# Side-chain replacements in a minibinder against a bacterial phosphohydrolase

The target was a bacterial phosphohydrolase, possibly a single domain of the full protein. Its binding site was a largely helical surface, with a nonpolar centre bordered by loops and polar residues.

Target sequence: MIVKRAETIATPRFLDALSYAMELHGTDVRKGMPSIPYAAHLLSVCALVLFDGGTEEEAIAGLLHDALEDHPETTSTRIIAERFGEEVRALVEACSDTPPDYRGGPKPPWKGRKAAYLSRLETAGPKERRVSLADKLDNARCLVADYHTQGDLLWSRFNAGKEDQLWFYRSLKEIFGAAKGGGFLVEEFQRTVSEMERLIDGSR

Starting 78-residue minibinder: MRDRDDDRDRRRRDDERRERLEERGYRTVEVLLNFIKRDEDDKDREEAIKVVRPAFKAAYPDLPGLDEFFERLEKDER

All structures and binding effects described here were computed, and none was measured in an experiment. The binder met the site with two helices. Each design carried one replacement and was compared with the baseline, the best design up to that point.

## The end of helix 1

The p.Phe35Val replacement lowered predicted affinity. Binder Phe35 had rested against target Thr8 and Leu50, whereas valine touched Ile9 and Leu50. The smaller side chain probably covered this patch between loop and helix less fully, and phenylalanine was retained.

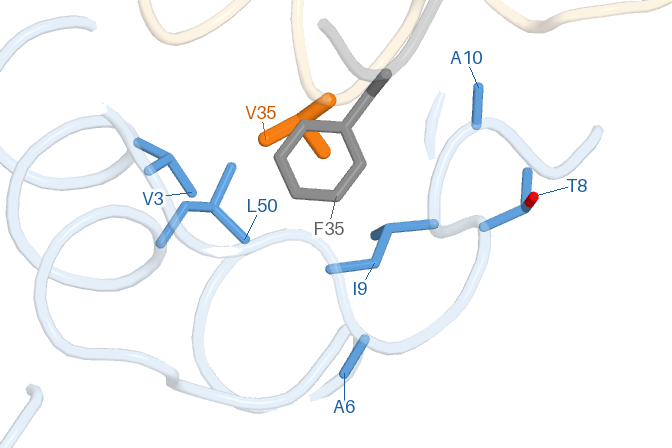
The p.Phe35Val replacement, with the old side chain in gray, the new one in orange and target residues, including Thr8, Ile9 and Leu50, in blue. Each close-up shows one of several predicted models, with close polar atoms joined by dashes; the text counts only contacts that most of the models share.

## The contact face of helix 2

With p.Ala48His, the modelled interaction was essentially unchanged. Histidine kept alanine's contact with target Leu15 and also reached Ala10. Elsewhere, binder Arg17 met target Pro34, and binder Thr28 gained a hydrogen bond to target Ser44 as binder Tyr60 lost one. The position appeared to have room for a ring without benefiting from it, and the baseline stood.

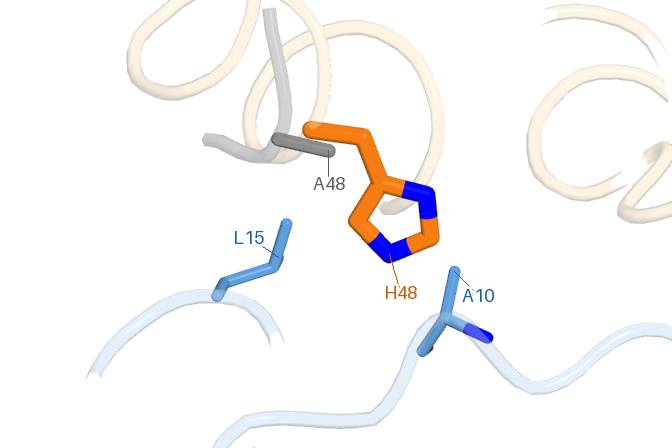
The p.Ala48His replacement beside target Ala10 and Leu15.

The p.Val51Leu design scored below the baseline and was dropped. Binder Val51 had touched target Leu15, Leu18 and Ser19, but leucine kept only Leu15. Binder Arg24 and Tyr60 lost their hydrogen bonds to target Ser44, although binder Arg13 gained one to the backbone of target Thr149. Since valine and leucine are both nonpolar, a poorer match of shape was the likely cause.

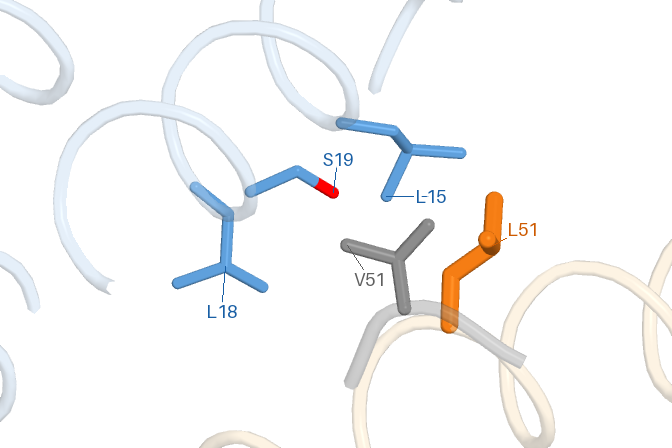
The p.Val51Leu replacement with target Leu15, Leu18 and Ser19.

After p.Ala55Met, predicted affinity fell. Methionine added target Leu43 to alanine's contacts with Leu18 and Met22. However, binder Ala59 came away from that same Leu43, and binder Arg24 lost its hydrogen bond to target Ser44. The long side chain may have crowded a closely fitted surface, and alanine was kept.

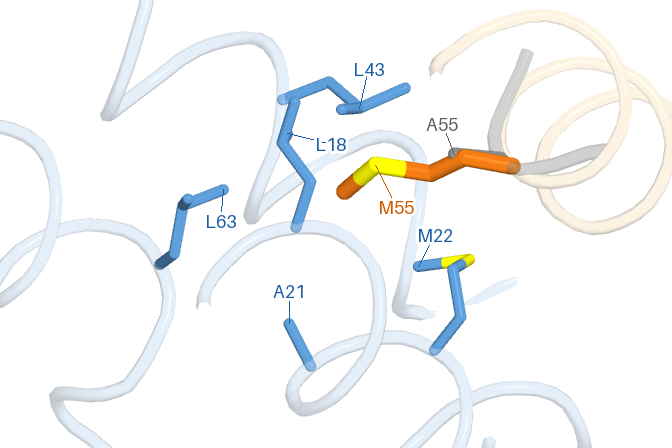
The p.Ala55Met replacement among target residues including Leu18, Met22 and Leu43.

The p.Val51Glu replacement weakened the modelled interaction and was not retained. Like leucine, glutamate held on to target Leu15 but lost Leu18 and Ser19. Binder Ala48 also parted from target Leu15, and the hydrogen bond from binder Tyr60 to target Ser44 disappeared. Placing a charge beside leucines plausibly added a desolvation cost to the loss of packing.

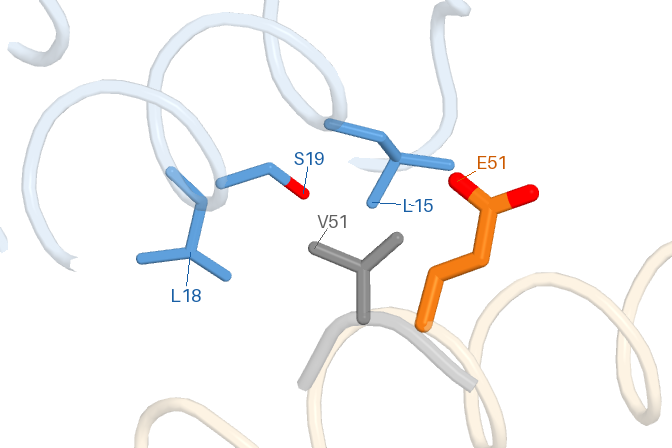
The p.Val51Glu replacement with target Leu15, Leu18 and Ser19.

With p.Ala58Gln, predicted affinity rose. Binder Ala58 had only grazed target Gly26, Pro37 and Ala39. Glutamine lay against target Met22 and formed hydrogen bonds to the backbone of Met22 and Gly26. Its longer reach and polar amide apparently outweighed the loss of the bond between binder Tyr60 and target Ser44. This design became the baseline.

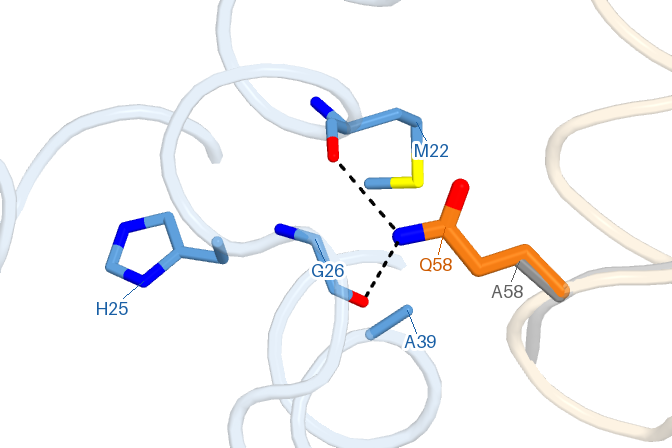
The p.Ala58Gln replacement near target Met22, His25, Gly26 and Ala39.

## The length of helix 1

The p.Phe35Thr design scored below the new baseline and was set aside. In that baseline, binder Phe35 contacted target Glu7 and Leu50 and made a backbone hydrogen bond to Thr8. Threonine kept only Leu50, suggesting that a short side chain could not bridge the target's N-terminal loop and the neighbouring helix.

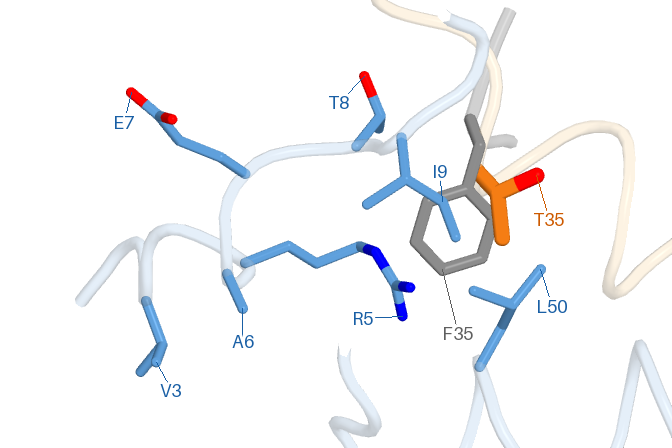
The p.Phe35Thr replacement with target residues including Glu7, Thr8 and Leu50.

Predicted affinity fell with p.Thr28Ile. Binder Thr28 had touched target Leu43, while isoleucine reached Leu43, Ser44 and Ala47. The broader contact did not explain the decline, although a bulkier group lacking a hydroxyl may have been a poor neighbour for the polar serine. Threonine stayed in place.

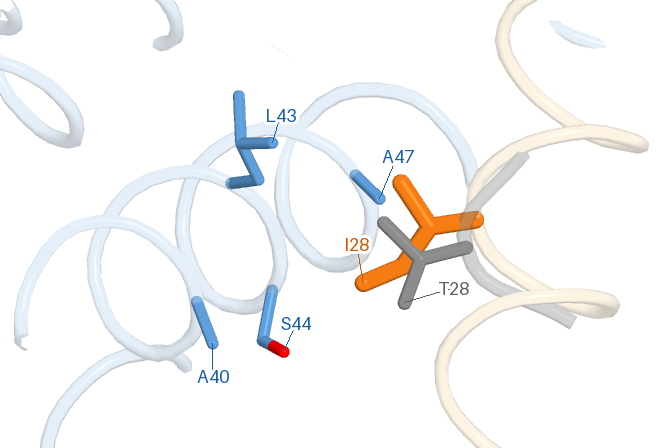
The p.Thr28Ile replacement facing target Ala40, Leu43, Ser44 and Ala47.

The modelled interaction became weaker with p.Phe35Asn. Asparagine touched target Ile9 and Leu50 and made a main-chain hydrogen bond with the Ile9 backbone, giving up phenylalanine's links to Glu7 and Thr8. Binder Tyr60 regained its bond to target Ser44, while binder Arg24 lost contact with target Ala40. The new hydrogen bonds seemingly could not compensate for the aromatic ring, and the baseline was unchanged.

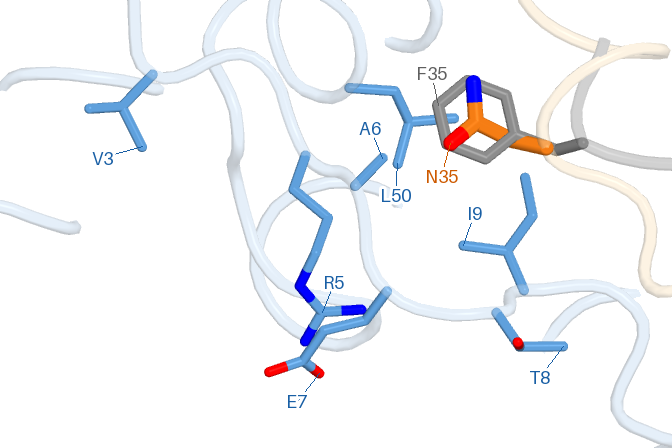
The p.Phe35Asn replacement with target residues including Glu7, Thr8, Ile9 and Leu50.

The p.Arg20Phe design scored above the baseline and took its place. Binder Arg20 had made only marginal contact with target Ala145 and His148, whereas phenylalanine settled against Arg141, Cys142 and Ala145. The ring probably suited the nonpolar parts of these residues, and removing a positive charge near target Arg141 may also have helped. Meanwhile, binder Arg24 was no longer close to the like-charged target Arg30 and lost its bond to Ser44, and binder Pro61 left target Pro37.

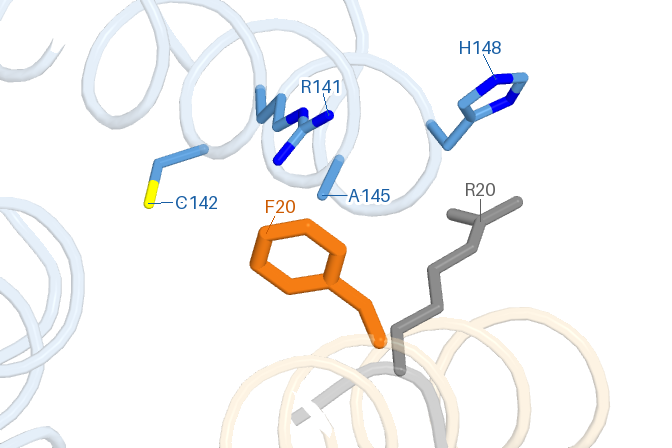
The p.Arg20Phe replacement beside target Arg141, Cys142, Ala145 and His148.

The p.Leu32Phe replacement strengthened the modelled interaction and was carried forward with Gln58 and Phe20. Binder Leu32 had contacted target Ile9 and Ala47. Phenylalanine preserved both and extended to target Phe14, Leu43 and Cys46, consistent with filling a hydrophobic pocket that leucine had left partly empty. Binder Arg38 also came to rest on target Glu7.

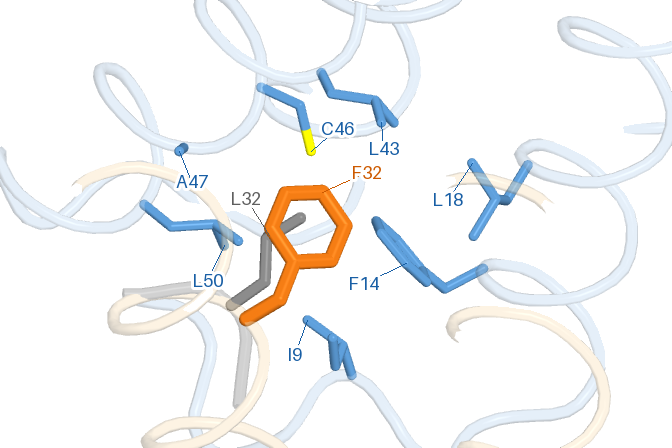
The p.Leu32Phe replacement among target residues including Ile9, Phe14, Leu43, Cys46 and Ala47.

When p.Phe35Thr was made on this baseline, predicted affinity fell sharply. Binder Phe35 had covered target Ala6, Ile9 and Leu50, with a backbone hydrogen bond to Thr8. Threonine touched target Ala47 and Leu50, and the binder as a whole sat differently. The ring therefore seemed to help set the binder's orientation even with the adjacent pocket filled, and it was retained.

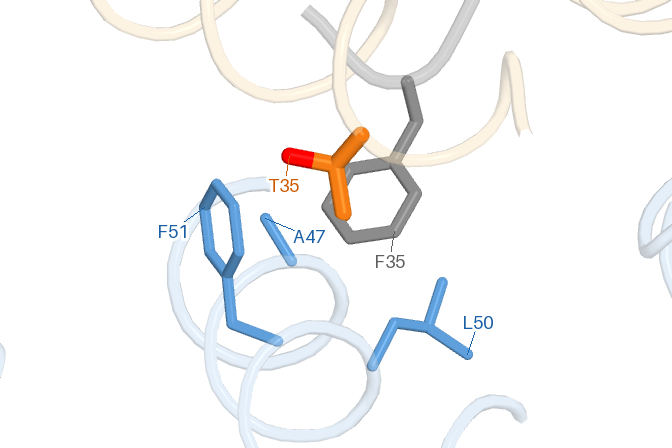
The p.Phe35Thr replacement near target Ala47, Leu50 and Phe51, with the baseline binder overlaid on the variant's pose.

The p.Arg24Lys design scored about level with the baseline and was not adopted. Lysine preserved arginine's salt bridge to target Asp138 but lost its contact with Ala40, while binder Thr28 gained a hydrogen bond to target Ser44. The shared positive charge may have mattered more than the group carrying it.

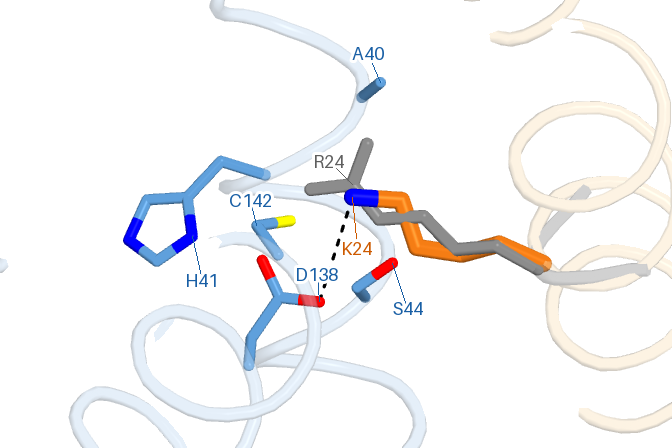
The p.Arg24Lys replacement with target residues including Ala40, Ser44 and Asp138.

## The middle of helix 2

Predicted affinity held steady with p.Val51Phe. In this baseline, binder Val51 touched target Leu15 and Leu18, whereas phenylalanine touched Leu15 and Ser19. Unlike leucine and glutamate on the starting design, the ring had a partner besides Leu15, which may explain why it was tolerated. Valine was kept.

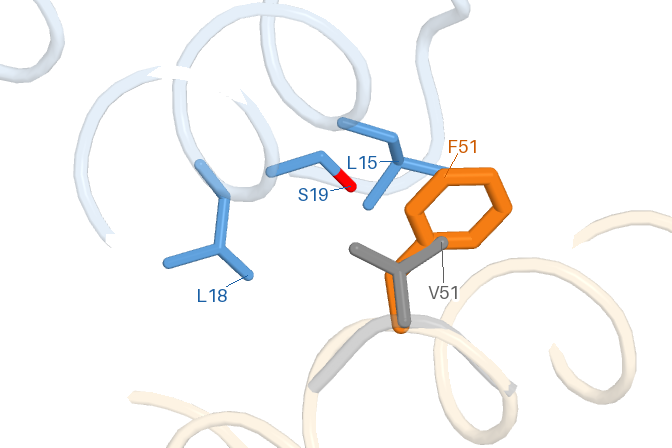
The binder's p.Val51Phe replacement with target Leu15, Leu18 and Ser19.

The p.Ala55Val replacement left the modelled interaction much as it was, so alanine remained. Valine added target Leu43 to the existing Leu18 and Met22 contacts. In exchange, binder Val51 lost target Leu18, binder Arg17 lost target Met33, and binder Gln58 lost its bond to the backbone of target Met22. Binder Arg24 also approached the like-charged target Arg30. Gains and losses apparently balanced for this modest increase in size, as they had not for the longer methionine.

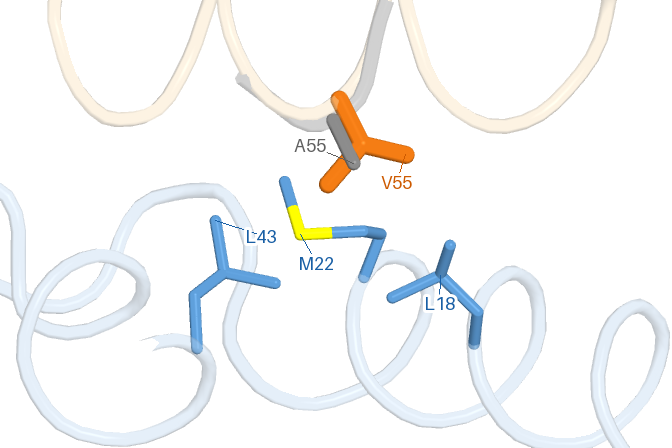
The p.Ala55Val replacement facing target Leu18, Met22 and Leu43.

## Helix 1 beside the target's N-terminal loop

With p.Arg38Gln, predicted affinity was about the same, and the baseline was retained. Binder Arg38 had lain against target Glu7, which glutamine only brushed, while binder Asp39 gained a hydrogen bond to target Thr8. Either the arginine contact contributed little or the new bond made up for it.

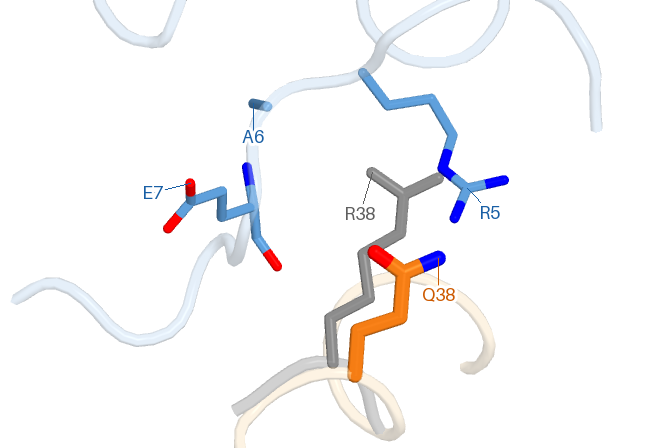
The p.Arg38Gln replacement near target Arg5, Ala6 and Glu7.

The p.Phe32Asp design scored far below the baseline and was discarded. Binder Phe32 had been surrounded by target Ile9, Phe14, Leu43, Cys46 and Ala47. With aspartate, the binder could not be placed reliably on the target, so no new contacts could be assigned. A short, charged side chain would be expected to leave this pocket unfilled and to be costly to bury.

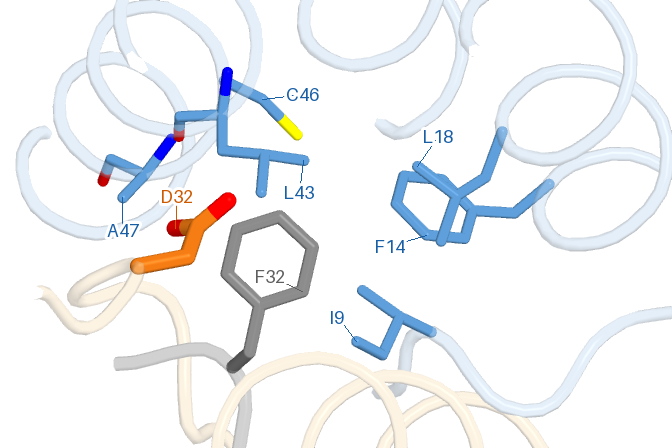
The p.Phe32Asp variant overlaid on the baseline pose, with target residues including Ile9, Phe14, Leu43, Cys46 and Ala47.

## The whole interface

The best design combined p.Ala58Gln, p.Arg20Phe and p.Leu32Phe. Its predicted affinity was far above that of the starting design, and its interface was modelled with confidence.

Final sequence: MRDRDDDRDRRRRDDERREFLEERGYRTVEVFLNFIKRDEDDKDREEAIKVVRPAFKQAYPDLPGLDEFFERLEKDER

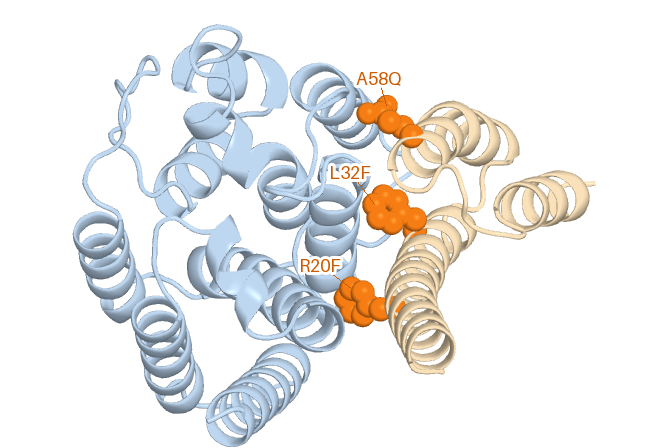
The final complex, with the target in pale blue, the binder in pale orange and the side chains that differ from the start as orange spheres.

The predictions favored aromatic side chains along binder helix 1. Binder Phe32 occupied the pocket around target Phe14 and Leu43, binder Phe35 joined the target's N-terminal loop to its Leu50, and binder Phe20 covered target Arg141, Cys142 and Ala145. On helix 2, they favored glutamine at position 58, where an amide could reach the target backbone at Met22.

Among the supporting binder positions, the models accepted alanine or valine at 55, valine or phenylalanine at 51, and arginine or lysine at 24, opposite target Asp138. Histidine at binder position 48 and glutamine at 38 made little difference.

The predictions weighed most heavily against aspartate at binder position 32 and, in the presence of Phe20 and Phe32, threonine at 35. Every smaller side chain tried at 35 was disfavored, as were leucine or glutamate at 51, methionine at 55 and isoleucine at 28. Added bulk appeared to help where it filled vacant space or reached a hydrogen-bond partner, but touching more of the target did not by itself raise predicted affinity.